Interviewer: The target is nicotinic acid mononucleotide adenyltransferase from Robiginitalea, possibly just one domain: MKRLILILLIVPGLMLAQQKRDAKLLEDENLIQAVYYHPNGEISQVGTFNLQGQLHGDWISYSENGEKLSMGSYLNGEKDGKWFFWDKGILREVDYEKNLIASVQEWKEGTRLAVNR

The starting nanobody, numbered sequentially, is: QVQLVETGGGLVQAGGSLRLSCAASGRAFRYLNIAWFRQAPGTEREFVALITTGGSTNYADSVKGRFVISRDNDKNMAYLQMNSLKSEDTAIYYCGAIYLLDVRRARRAGNYNYWGQGTQVTVSS

In silico complex, binder last:
Amino acid sequence: MKRLILILLIVPGLMLAQQKRDAKLLEDENLIQAVYYHPNGEISQVGTFNLQGQLHGDWISYSENGEKLSMGSYLNGEKDGKWFFWDKGILREVDYEKNLIASVQEWKEGTRLAVNR
Amino acid sequence: QVQLVETGGGLVQAGGSLRLSCAASGRAFRYLNIAWFRQAPGTEREFVALITTGGSTNYADSVKGRFVISRDNDKNMAYLQMNSLKSEDTAIYYCGAIYLLDVRRARRAGNYNYWGQGTQVTVSS
């Protein structure tokens, strides 16, 4: 496990505090949806928080050009379940359990490259 | 900050066809999943069709095989091609947009971020 060093572990609180945002309460789900923007006005992130202000639910991030950079879920502030990261033509699938990396799988142009066991 | 405008509604005879358009203003269209809902008098808005940002589609059982949803991100447009129309298809049709996709969330009108004003479709016998 764990020789995996180039997974982008973005510190959400710091990045989110520095960006403009729009928020909407999803009352039926007890979630607060937030949309964040790059300086150029394009969307940088969309996701949800629980009512305690923790990252919770689905999150997607985008480059300044609108390309998807990451997608996955948080459970009460911690990455959980399957996450996708796109970097320079490589798709990295990471399975998280309470912020800990459980496995990694990489793909390029639909071809599997590596499996971290 | 997205405005949606539906066009293409009207009166059509049963068995006929109609194409609805949903024009989006603003820069966010490519980030939004787009759906059509419809509402007949005295009912709640009913899910009709969904197209995701990636182009995947999902349909209500009552319209599957007759309706086709599509999108053109370059033109900020979504479309609903309605074929083999029945009197039960008579309703106001609404275009809705939603950022985060979850199967249950996408079928509930209350979860949508933006709505158009609607366009009337009337199917006569």

Designer: All structures, and all verdicts on binding, are computed rather than measured.

Interviewer: The first step is L100Y, in the binder's CDR3, where leucine rests against target V46, G47 and I60. Is affinity expected to increase?

Designer: No change is expected, so the starting design remains the incumbent. Tyrosine reaches target D58, W59, I60 and M71, perhaps just trading one patch for another.

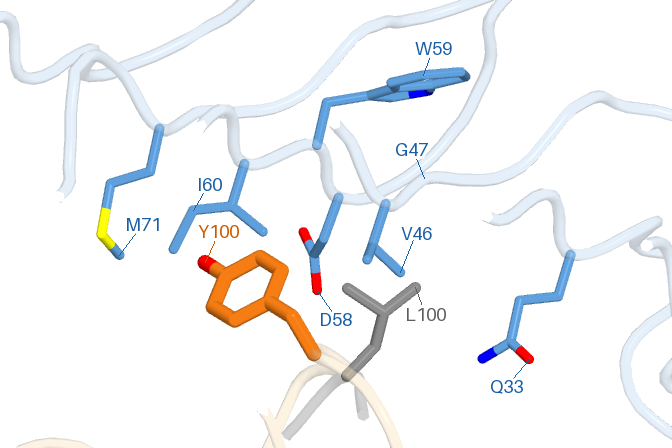
L100Y near target V46, I60 and M71, with the old side chain gray, the new orange and target residues blue. Dashes in these pictures mark polar contacts in a single prediction; the description keeps to bonds found in a majority of the models.

Interviewer: Y99N and L100I come together. Y99 lies against target V35, I43 and V46, and L100 against V46, G47 and I60. Say whether they raise predicted binding.

Designer: They lower it sharply, leaving no reliable pose. Asparagine probably suits that hydrophobic patch poorly, but either mutation could be responsible.

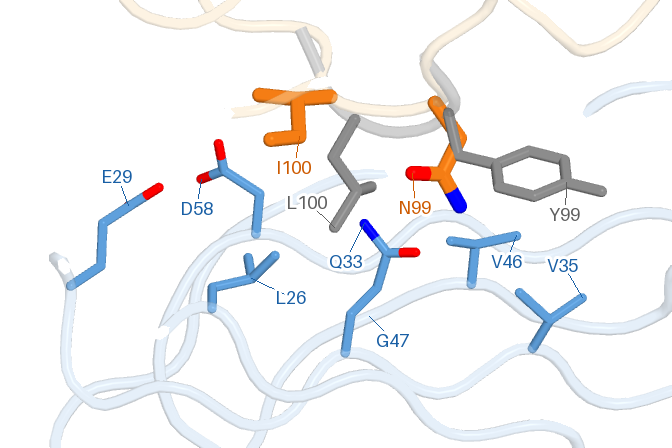
Y99N and L100I, laid onto the earlier pose, near target V35 and V46.

Interviewer: N113, in CDR3, hydrogen-bonds to target Q33. What would you expect from N113Y?

Designer: Probably much weaker binding. The model cannot place this variant confidently; the ring may be too bulky there.

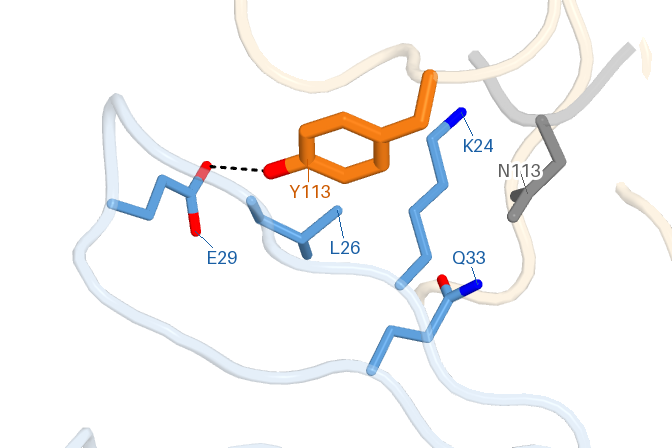
N113Y near target K24 and Q33.

Interviewer: D102, also in CDR3, has no consistent target contact. Is D102S expected to increase affinity?

Designer: Yes, and it becomes the incumbent. Serine only grazes target D58, so the benefit plausibly comes from removing a negative charge near that acid.

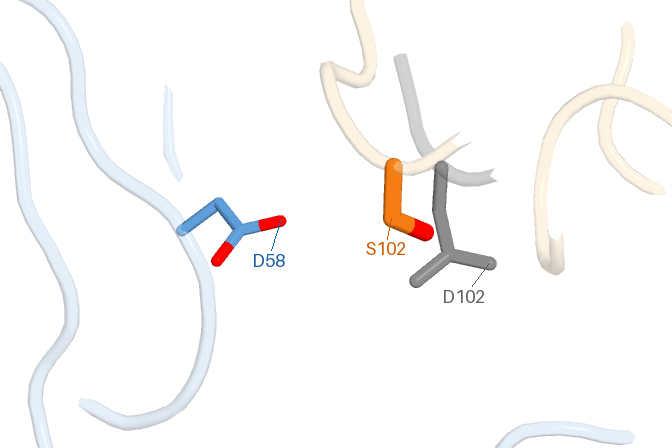
D102S near target D58.

Interviewer: In this incumbent, L100 touches target L26, while CDR3's R108 forms salt bridges with target D28 and E29. Do L100F and R108V together raise predicted binding?

Designer: They lower it. F100 covers target D58, W59, I60 and M71, and its backbone bonds to Q33. V108 touches target D28 but cannot pair charges, and binder R30 and N113 also lose polar contacts. Those losses may outweigh the packing, though neither mutation is isolated.

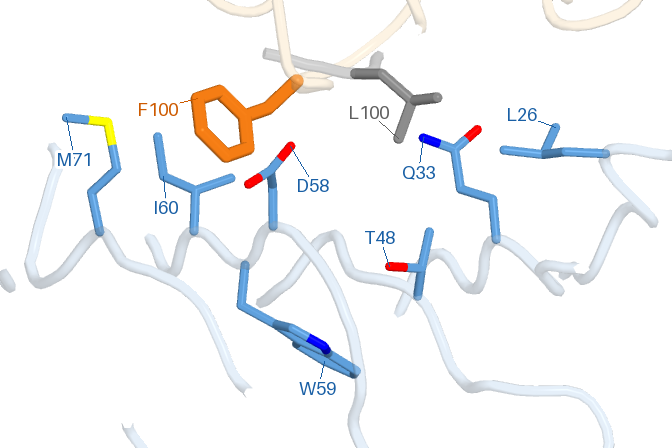
L100F near target Q33, W59, I60 and M71.

Interviewer: Within CDR3, L101 contacts target D58 and M71, and Y112 brushes target K24. What should L101M with Y112L do?

Designer: Probably weaken binding greatly, with no dependable pose. Either original residue might support the loop's shape; the contacts don't settle it.

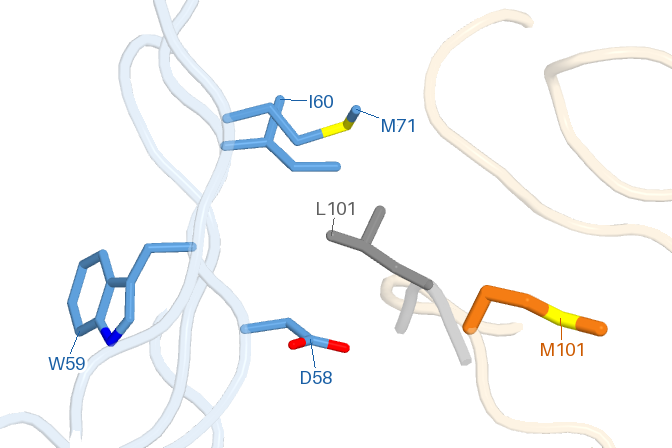
L101M near target D58 and M71.

Interviewer: Y99 sits against target Q33, V35, I43 and V46, and S102 skims target D58. Is Y99K with S102T expected to increase affinity?

Designer: No; a large decrease is expected, without a credible pose. Burying lysine's charge against hydrophobic residues is a likely cost, though threonine may contribute.

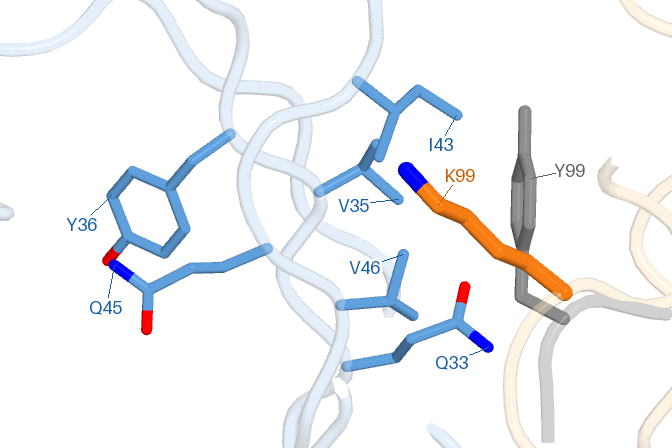
Y99K, laid onto the earlier pose, near target V35, I43 and V46.

Interviewer: A28, in CDR1, makes no lasting target contact. Say whether A28L raises predicted binding.

Designer: It does, and joins D102S in the incumbent. Leucine reaches target I43, apparently extending the hydrophobic interface, although binder L101 loses touch with target D58.

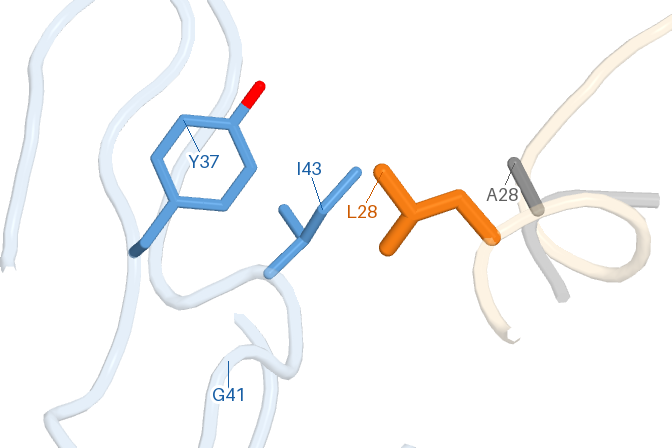
A28L near target Y37, G41 and I43.

Interviewer: Nearby, binder R30 forms a salt bridge with target E42 and hydrogen-bonds to the backbone of target N65. What would you expect from R30L?

Designer: Probably a severe weakening. Leucine finds no steady contact, presumably because these polar partners call for arginine's charge and reach.

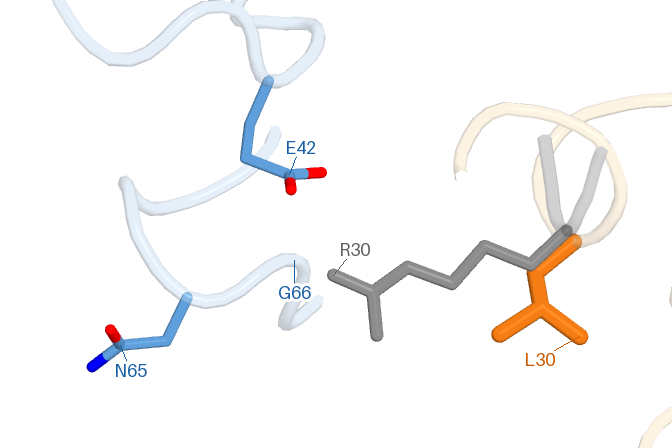
R30L near target E42 and N65.

Interviewer: R30H alters that same partner of target E42 and N65, while Y99R replaces the ring over target V35, I43 and V46. Is the pair expected to increase affinity?

Designer: No; a steep drop is expected, and the pose is uncertain. Histidine is shorter and mostly neutral, while arginine brings charge to a greasy patch. Either could hurt.

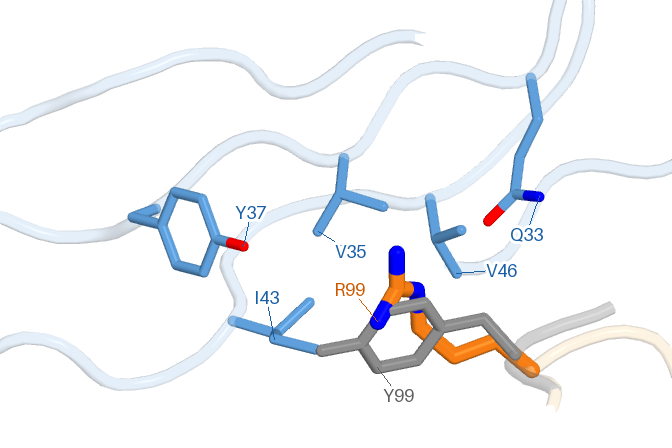
Y99R, laid onto the earlier pose, near target V35, I43 and V46.

Interviewer: In CDR3, I98 has no regular target contact, and L100 now touches target V46 and G47. Say whether I98V with L100Y raises predicted binding.

Designer: It does, and both enter the incumbent. V98 lightly touches target L26 and Q33, while Y100 spans V46, D58, W59, I60 and M71. The backbones of binder Y99 and Y100 now bond to target Q33, replacing N113's bond, and S102's backbone bonds to target D58. The loop seems better seated. L100Y alone was neutral earlier, so it may need I98V or the intervening mutations.

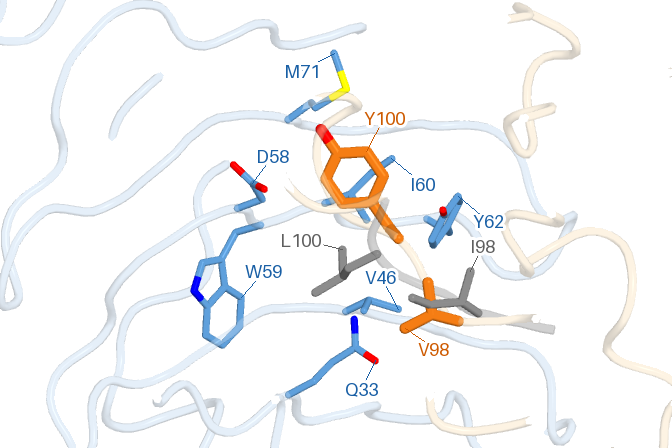
L100Y and I98V near target Q33, V46, I60 and M71.

Interviewer: CDR3's R105 lies against target E29 and L31, with salt bridges to E29 and D58. What would you expect from R105Y?

Designer: Probably far weaker binding. Tyrosine keeps the packing but neither salt bridge, and binder S102, G110 and N111 lose contacts too. The charge appears to anchor the loop.

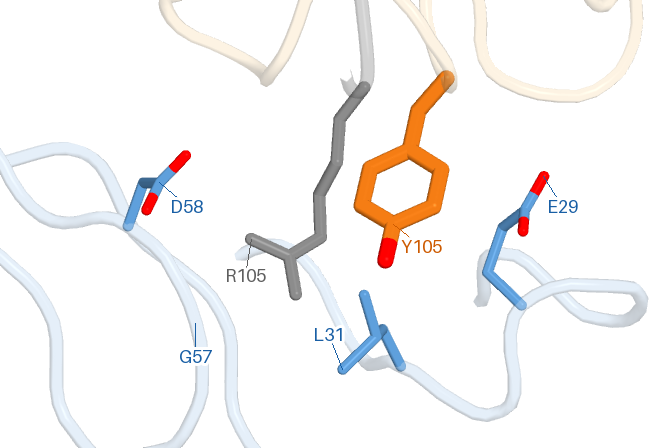
R105Y near target E29, L31 and D58.

Interviewer: Y31, in CDR1, hydrogen-bonds to target E42 and nestles against I43, Y62 and G66. Is Y31F expected to increase affinity?

Designer: No; a large decrease is expected, with no trustworthy pose. Only the hydroxyl is removed, which suggests its bond to target E42 matters greatly.

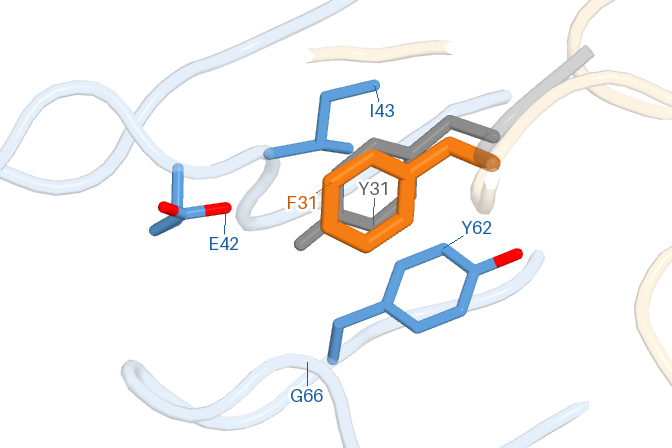
Y31F near target E42, I43 and Y62.

Interviewer: Returning to R105, which bridges target E29 and D58, say whether R105S raises predicted binding.

Designer: It lowers it substantially. Serine hydrogen-bonds to target E29, but the salt bridges and L31 packing disappear. With both a large and a small neutral residue faring badly, positive charge looks important.

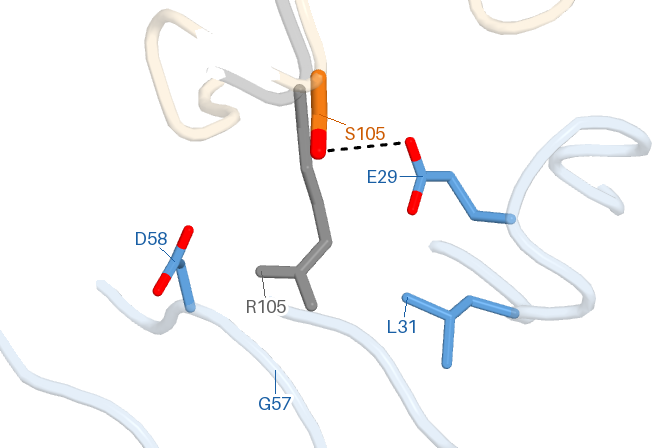
R105S near target E29, L31 and D58.

Interviewer: Y99 covers target V35, I43 and V46, its backbone bonding to Q33. What would you expect from Y99I?

Designer: Probably a major weakening. Isoleucine keeps all those partners, while binder Y31 loses target G66 and binder Y114 loses target K24. The contacts explain little, but hydrophobicity alone seems insufficient; the ring's shape may matter.

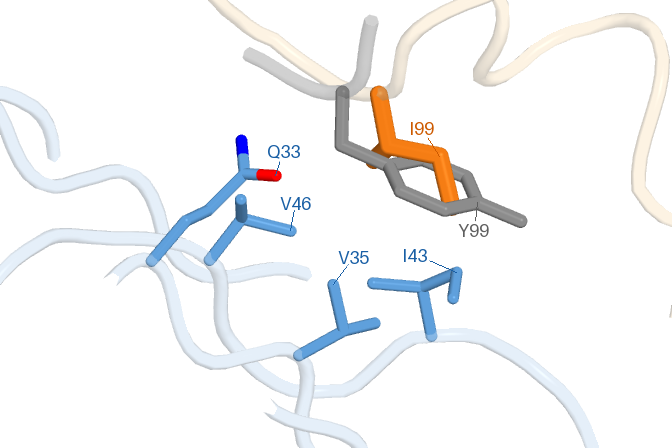
Y99I near target Q33, V35, I43 and V46.

Interviewer: A109, in CDR3, just brushes target D28. Is A109T expected to increase affinity?

Designer: No; a decrease is expected. Threonine makes no stable contact, and target Q33 bonds to binder N113 again instead of the Y99 and Y100 backbones. The branched side chain may shift the loop.

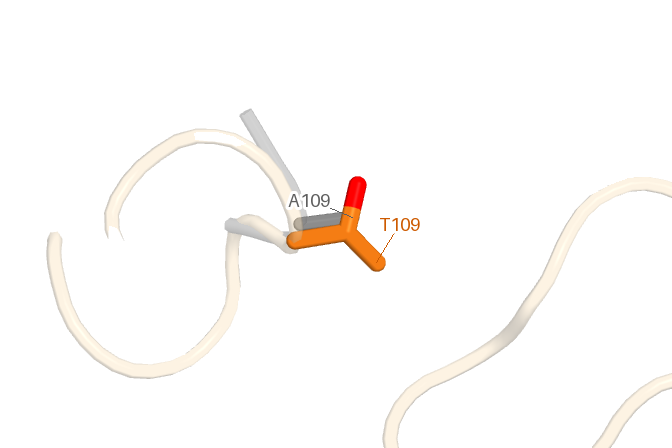
A109T, with no target residue close enough to be drawn.

Interviewer: Which design comes out best overall?

Designer: The incumbent carrying A28L, I98V, L100Y and D102S. It is predicted to bind far better than the start, with moderate confidence in its interface: QVQLVETGGGLVQAGGSLRLSCAASGRLFRYLNIAWFRQAPGTEREFVALITTGGSTNYADSVKGRFVISRDNDKNMAYLQMNSLKSEDTAIYYCGAVYYLSVRRARRAGNYNYWGQGTQVTVSS

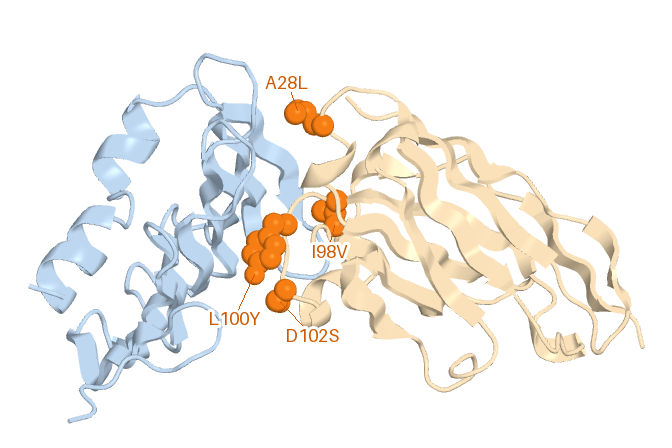
The final complex, target pale blue and binder pale orange, with changed side chains as orange spheres.

Interviewer: What does this target want from a binder?

Designer: The predictions favor hydrophobic packing flanked by partners for its acids. In CDR1, that means leucine at 28 against target I43, with R30 and Y31's hydroxyl engaging target E42. In CDR3, they favor tyrosine at 99 over target V35, I43 and V46, and, alongside V98, tyrosine at 100 reaching target I60 and M71. Binder R105 pairs with target E29 and D58, and R108 with target D28 and E29, though the evidence for R108 is less direct.

They favor neutral serine over aspartate at binder position 102, near target D58. They disfavor removing the positive charge at 30 or 105, losing the hydroxyl at 31, replacing the ring at 99, or adding bulk at 109 or 113.